Side-chain changes in a minibinder against a GyrI-like protein

The target is a bacterial GyrI-like domain-containing protein.

Target sequence: MSDEQSSRRRVRVDGDTRPKTPDPAPSEPLCECPHLDAEDWHEVESDWSDIQFIRGSLPAVAGVPVGYQSIRGKLRKRAEAAGAVIPEDAMLLLGEGRLRRPVLLEVETDGAHPGIEMPGGFAWTRLLPAHFGAMKGLMRETKEQAKEKYGREPDEMWVWYLTCSECSEPREWETLFVAHYRPD

Starting binder sequence: MPHSNLPPEERRERLEEFLAFLAEKVPDPELREKILRIYFEALEASRTFEEFVALLWKEVEANPEDAEKLAYFIIIMYEAVMLGGKILPPPQ

Co-folded model of the target and the binder:
């Protein structure tokens, strides 16, 4: 991969041994949805020692989050008002819940900041097509594979929806499944 | 406190796009009709998004077999048509 995208902050396993994400494919984008390189994200362990998030939550009806369309903008405004920077292709992670679902937006800060979390530990991720109706099965499969790989259940599961209505079909609802393990 | 600040013509166009999406993703015509009925009844009976969501909650509780699909399609319909959002991938 080219070194031209060296400005994006991303956690590196053992510091700087992980491949960097490539530049986005050259195209006329229909949207600004992120494009992740499978070499960097599919069945890959990432060190979360330096990853920072701002946390929100959404009410849910039968597990379906309410207000998902607007939560990124709301969290971005809070982060920027608190002096944090939103990296390019920042993760927007949706957690599990039936009545409320937590949301994490990746941020960058230079110091301690109220409301900014550093979960630590590491994440094992899968980058997969997630056809309509497949999410529960893919989530369960990811939990099972992570448990087999690391010998215990992940502490948390997150999803990152990478597509929107304009790109979902050609990108097959590409989704990142995240199994997070806390330190120790 | 109005449901939408979008121009009516834009809302109509978004509704047409959503109906095509709904027909593609929900082949069962009875379920499609139920989704649309609940959506429009809740929209007509509410003055705010919060009231709309409360009415939706009651309908979902009354229809446990379809709860996730009703919630998903009705929430994203409101967000896409009335608030100008994109049609999201399913959360489940």
């Amino acid at each position: 991969m080219s070194d031209e995208q060296s400005s994006r902050r991303r956690v590196r396993v053992d510091g700087d041994t992980r491949p960097k994400t490539p530049d986005p494919a050259p195209s006329e984008p229909l949207c600004e949805c992120p494009h992740l390189d499978a070499e960097d994200w599919h069945e890959v362990e990432s060190d979360w020692s330096d990853i920072q998030f701002i946390r929100g939550s959404l009410p849910a009806v039968a597990g379906v989050p309410v207000g998902y369309q607007s939560i990124r903008g709301k969290l971005r405004k809070r982060a920027e008002a608190a002096g944090a920077v939103i990296p390019e292709d920042a993760m927007l992670l949706l957690g599990e819940g039936r009545l409320r679902r937590p949301v994490l937006l990746e941020v960058e800060t230079d110091g301690a900041h109220p409301g900014i979390e550093m979960p630590g530990g590491f994440a094992w991720t899968r980058l997969l097509p997630a056809h309509f109706g497949a999410m529960k099965g893919l989530m369960r499969e990811t939990k099972e594979q992570a448990k087999e790989k690391y010998g215990r259940e992940p502490d948390e599961m997150w999803v990152w929806y990478l597509t929107c209505s304009e790109c979902s079909e050609p990108r097959e609802w590409e989704t990142l499944f995240v199994a997070h393990y806390r330190p120790d | 406190m109005p449901h939408s600040n979008l121009p009516p013509e834009e809302r109509r166009e978004r509704l047409e796009e959503f109906l095509a999406f709904l027909a593609e993703k929900v082949p069962d015509p009875e379920l499609r009709e139920k989704i649309l009925r609940i959506y429009f009844e809740a929209l007509e009976a509410s003055r705010t998004f919060e009231e709309f969501v409360a009415l939706l909650w009651k309908e979902v509780e009354a229809n446990p077999e379809d709860a996730e699909k009703l919630a998903y399609f009705i929430i994203i319909m409101y967000e896409a048509v009335m608030l100008g959002g994109k049609i999201l991938p399913p959360p489940q």

Every structure here is a prediction, and every ranking is computed from a predicted interface rather than measured.

The first candidate changes the binder's glutamate 24 to glutamine and glutamate 79 to lysine. Glu24, in helix 1, lies near the like-charged target Glu169, while Glu79, in helix 4, hydrogen-bonds to the backbone of target Gly67. The candidate ranks far worse than its parent, the best design so far. No reliable binding pose emerges, and the pair alone cannot show which change is responsible.

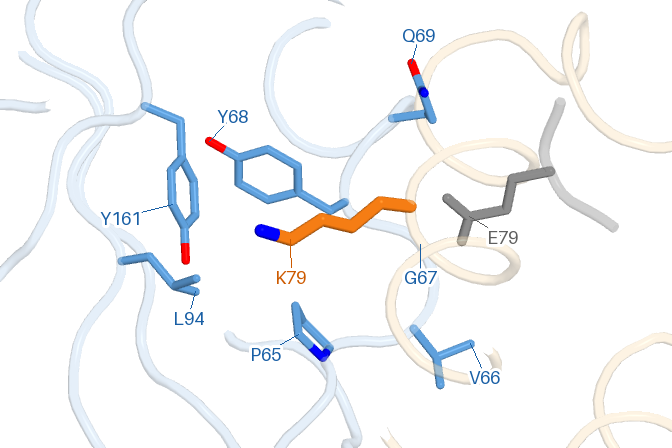
Glutamate 79 to lysine, overlaid on the parent's pose, with the old side chain gray, the new one orange and target residues including Gly67 and Tyr68 blue. The close-ups each come from a single predicted structure, whose polar contacts are dashed; the description keeps to bonds found in a majority of the models.

Two changes in helix 1 follow: alanine 20 to arginine and lysine 25 to glutamine. Ala20 has no consistent target contact, and Lys25 rests against target Phe132. This also ranks far worse, and its placement on the target is uncertain. Lost lysine packing or the bulk of arginine could be the cause.

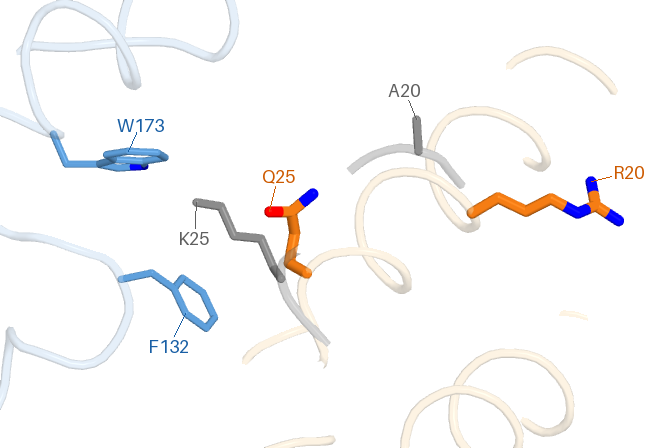
Lysine 25 to glutamine and alanine 20 to arginine, overlaid on the parent's pose near target Phe132 and Trp173.

In helix 4, the next candidate changes alanine 71 to lysine and isoleucine 75 to valine. Both original residues touch target Val61 and Val64, and Ile75 also reaches target Val66. The result ranks far worse, with no dependable pose. These nonpolar valines probably accommodate a long, charged lysine poorly, and shortening isoleucine may leave a gap, though the effects are not separated.

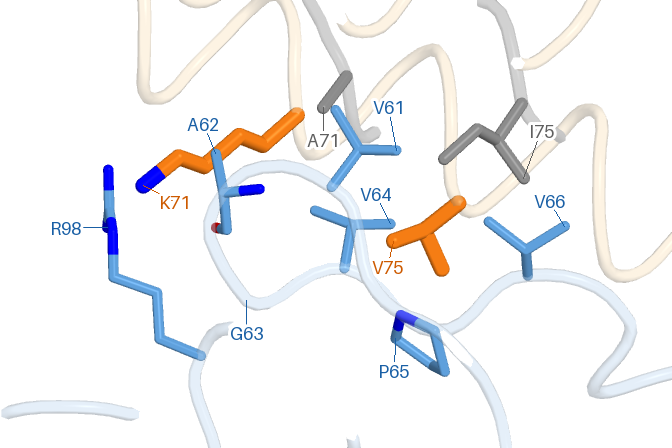
Alanine 71 to lysine and isoleucine 75 to valine, overlaid on the parent's pose beside target Val61, Val64 and Val66.

Glutamate 79 to lysine now comes alone, replacing the side chain that bonds to target Gly67. Again the candidate ranks far worse and lacks a convincing pose, so this change suffices to explain the first result. A carboxylate can accept a hydrogen bond from a backbone NH, whereas lysine's amine only donates, which is the likely problem.

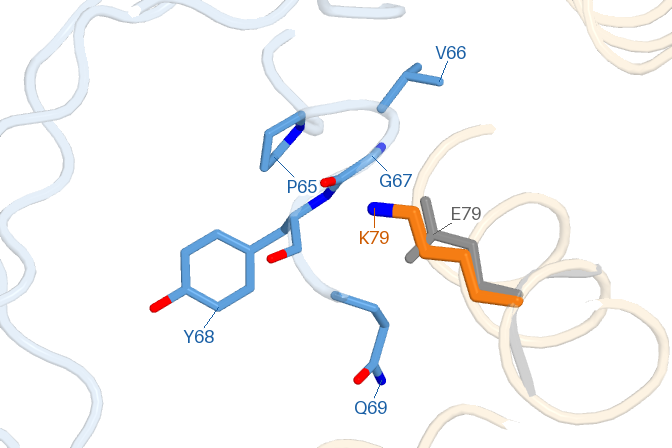
Glutamate 79 to lysine, overlaid on the parent's pose beside target Pro65 through Gln69.

Another helix 4 candidate changes tyrosine 72 to valine, where the tyrosine leans on target Phe132. It ranks far worse. The complex cannot be modelled with confidence, plausibly because a short, branched side chain cannot replace the broad contact between aromatic rings.

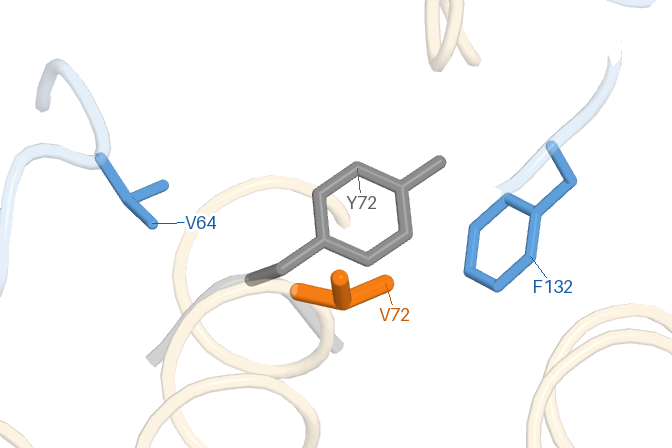
Tyrosine 72 to valine, overlaid on the parent's pose with target Val64 and Phe132.

Next come tryptophan 57 to glutamine, in helix 3, and leucine 88 to methionine, in the binder's tail loop. Trp57 lies against target Val61 and Leu99, and Leu88 against target Gln69. This candidate ranks better and becomes the parent. Gln57 only grazes target Ala60 and Val61, while Met88 settles against target Tyr68 and Tyr161. Flexible methionine may fit these rings well, but neither change can be credited alone.

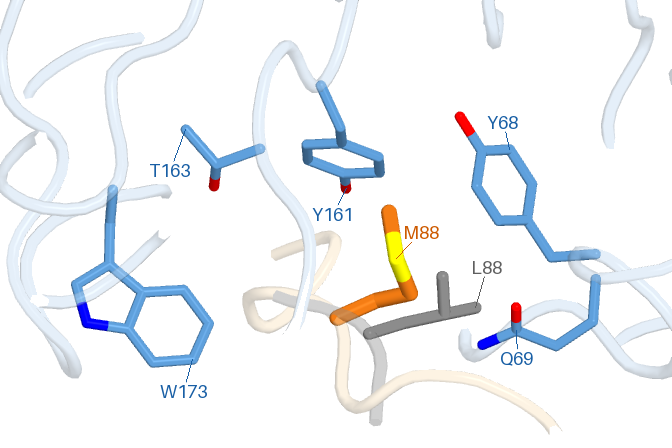
Leucine 88 to methionine, with target Tyr68, Gln69 and Tyr161.

On this parent, phenylalanine 73 to isoleucine replaces another helix 4 ring that touches target Phe132. The candidate ranks worse. Ile73 makes no lasting contact, and binder Ala71 loses target Val64, although helix 3 picks up target Pro59. Target Phe132 seems to favor aromatic partners at both binder positions 72 and 73.

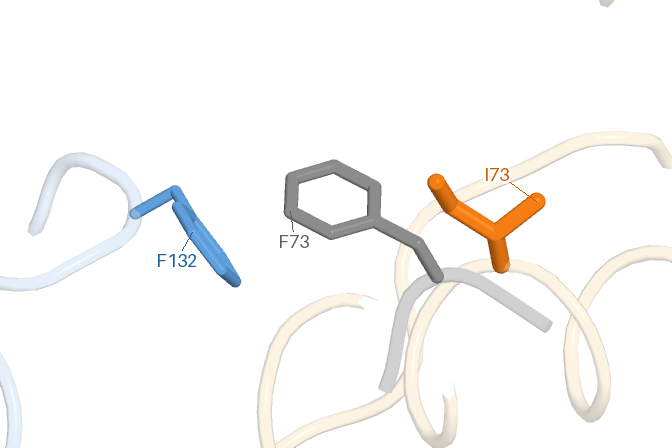
Phenylalanine 73 to isoleucine, beside target Phe132.

The following candidate pairs alanine 71 to glycine with methionine 88 to leucine. Ala71 sits against target Val61 and Val64, and Met88 against target Tyr68 and Tyr161. Together they rank far worse. Gly71 scarcely reaches the valines, and Leu88 touches target Tyr68 and Gln69. Glycine removes a packing methyl group and may loosen the helix, but the return to leucine could also contribute.

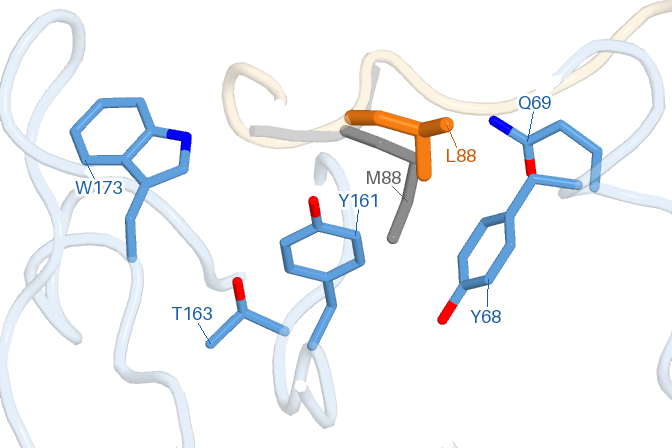
Methionine 88 to leucine, with target Tyr68, Gln69 and Tyr161.

Alanine 42 to leucine alters a helix 2 position that makes no regular contact with the target. The design ranks better, and Leu42 is carried forward. The leucine makes no such contact either, and binder Met88 loses target Tyr161, so the contacts do not explain the gain. Improved packing within the binder is one possibility.

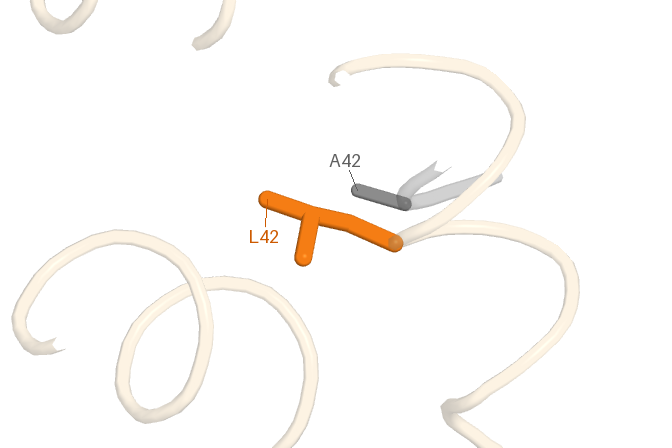
Alanine 42 to leucine, with no target residue near enough to draw.

The next changes are glutamine 57 to tryptophan and, in helix 4, isoleucine 76 to asparagine. Gln57 brushes target Ala60, Val61 and Ala62, while Ile76 has no stable target partner. The candidate ranks about the same, and the parent stays. Trp57 rests on target Val61, Asn76 finds no partner, and binder Met88 trades target Gln69 for Pro65 and Tyr161. Unless the changes offset each other, position 57 appears to accept either residue.

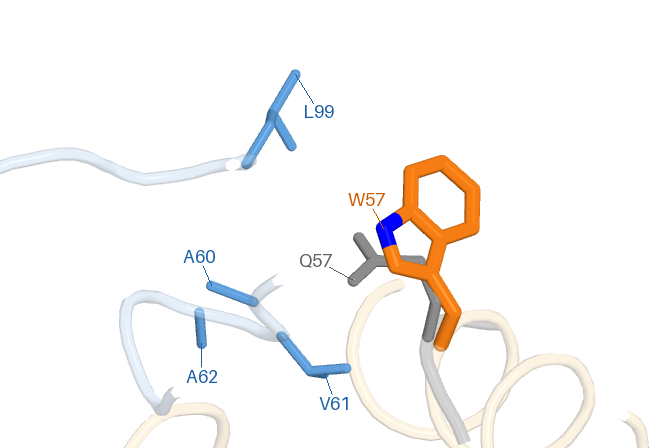
Glutamine 57 to tryptophan, with target Ala60, Val61, Ala62 and Leu99.

Valine 53 to aspartate, in helix 3, comes with isoleucine 87 to leucine, in the tail. Val53 presses against target Val66, and Ile87 lightly touches target Gln69, Cys164 and Ser165. This pair ranks far worse. Asp53 only skims target Val61 and Val66, and Leu87 keeps a faint contact with target Ser165. Although the tail gains contacts elsewhere, a charge beside nonpolar valines is probably costly. A role for Leu87 cannot be excluded.

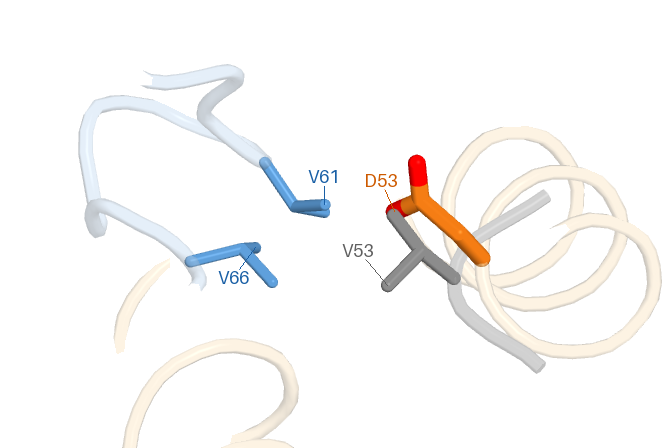
Valine 53 to aspartate, beside target Val61 and Val66.

Alanine 67 to valine enlarges a helix 4 residue that just reaches target Ala62. It ranks worse. Val67 makes the same marginal contact, so the interface offers no clear explanation. Valine's lower preference for helices may matter.

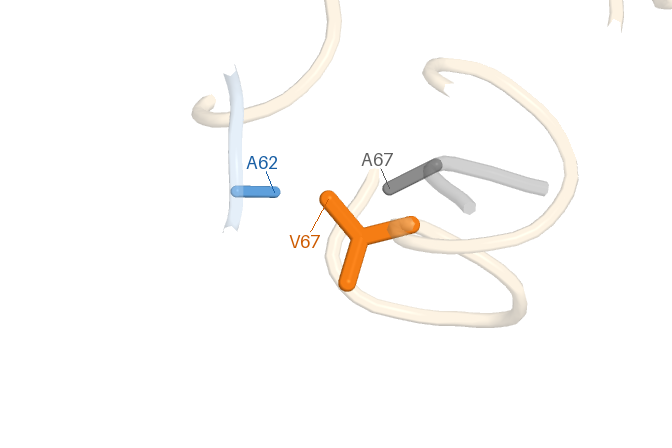
Alanine 67 to valine, beside target Ala62.

In the tail, a candidate changes lysine 86 to arginine. Lys86 makes a backbone hydrogen bond to target Gln69, lies against target Cys164 and forms a salt bridge with target Glu166. The ranking is essentially unchanged, and lysine stays. Arg86 retains only the hydrogen bond, which suggests that the side-chain contacts here matter little.

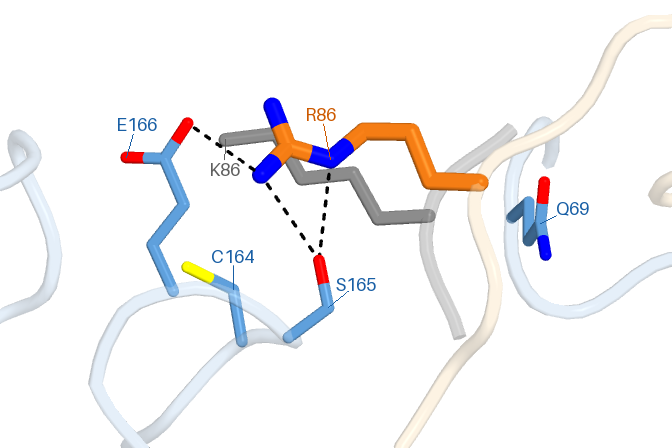
Lysine 86 to arginine, with target Gln69, Cys164, Ser165 and Glu166.

Lysine 25 to arginine makes the same swap in helix 1, where the current parent's Lys25 forms a salt bridge with target Glu169. Here the candidate ranks worse. Arg25 instead lies on target Phe132 and Trp173, and among other shifts binder Lys86 loses target Cys164. The new packing apparently does not repay the lost charge pair.

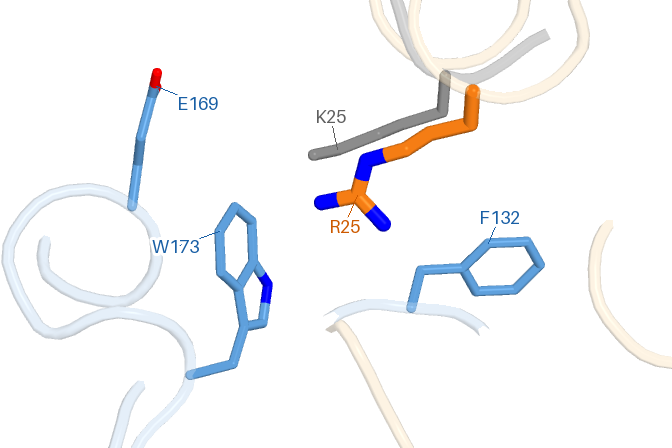
Lysine 25 to arginine, with target Phe132, Glu169 and Trp173.

Also in helix 1, phenylalanine 21 to alanine replaces a ring that meets target Trp173. The result ranks worse. Ala21 has no persistent contact, and the binder's tail rearranges its contacts, gaining some while Pro89 leaves target Trp173 and Met88 leaves target Gln69. The phenylalanine may both cover the tryptophan and help position the tail.

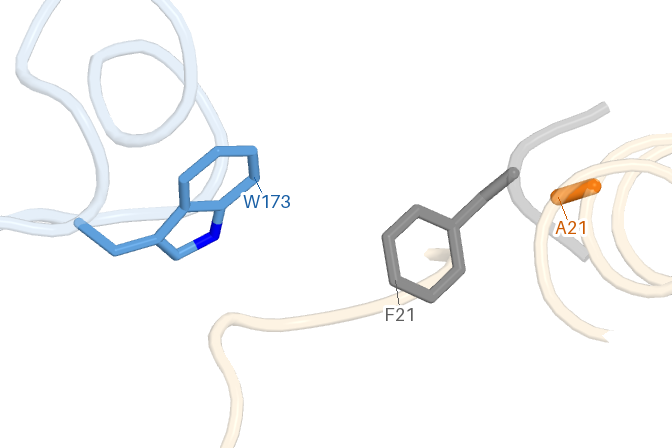
Phenylalanine 21 to alanine, beside target Trp173.

Valine 60 to leucine changes a helix 3 residue seated against target Val61. This candidate ranks worse than the parent. Despite being larger, Leu60 hardly touches that valine, so shape seems to count for more than added nonpolar bulk.

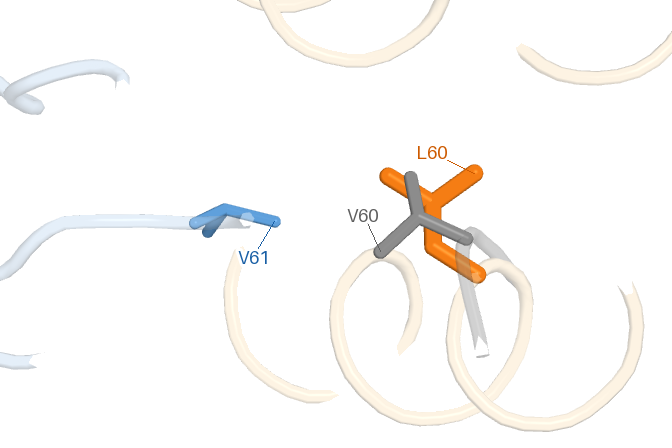
Valine 60 to leucine, beside target Val61.

Glutamate 24 to arginine reverses the helix 1 charge that sits near target Glu169. The candidate ranks about level with the parent and is not kept. Arg24 forms a salt bridge with that glutamate, but binder Phe21 and Pro89 lose target Trp173, and binder Lys86 loses target Cys164. The gain and the losses may cancel.

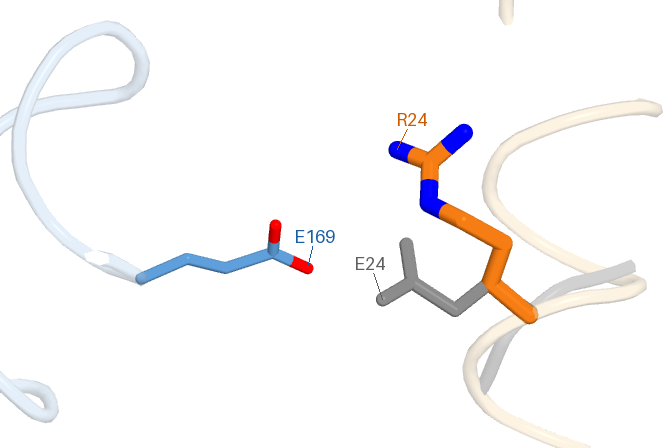
Glutamate 24 to arginine, beside target Glu169.

The best design overall carries alanine 42 to leucine, tryptophan 57 to glutamine and leucine 88 to methionine. It ranks far better than the start, and its interface is predicted with confidence.

Final binder sequence: MPHSNLPPEERRERLEEFLAFLAEKVPDPELREKILRIYFELLEASRTFEEFVALLQKEVEANPEDAEKLAYFIIIMYEAVMLGGKIMPPPQ

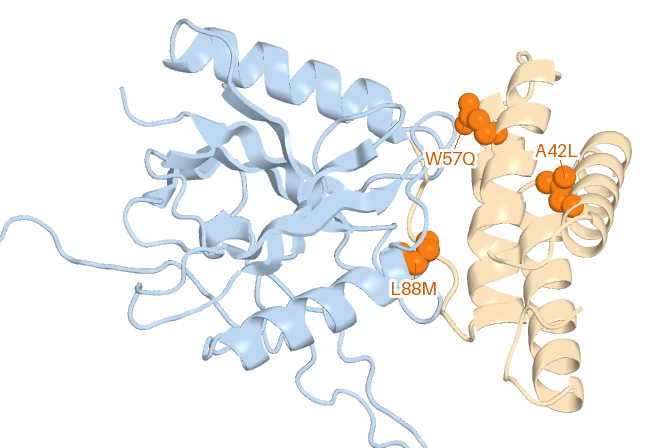
The whole final complex, with the target pale blue, the binder pale orange and the side chains that differ from the start as orange spheres.

The predictions favor a closely fitted nonpolar surface over the target loop bearing Val61, Val64 and Val66. The binder supplies it with Phe49, Val53, Leu56 and Val60 in helix 3, and Ala71 and Ile75 in helix 4. Beside this patch, binder position 79 favors glutamate, a hydrogen-bond acceptor for the backbone of target Gly67.

They also favor rings against the target's rings: binder Tyr72 and Phe73 on target Phe132, and binder Phe21, Pro89 and Pro90 on target Trp173. Lysine is preferred at binder position 25, where it pairs with target Glu169. Binder Met88, against target Tyr68 and Gln69, is supported only by paired changes, while binder Leu42 helps without a direct contact. Binder positions 57 and 86 look more tolerant, and position 24 accepts either charge.

The predictions disfavor smaller side chains in place of the binder's aromatic residues, lysine at 79 and, judging from paired changes, new charges facing the target valines or glycine at 71. Even mild swaps, such as leucine at 60, valine at 67 or arginine at 25, rank worse, so predicted binding appears to depend on the shape of each side chain as well as its chemical class.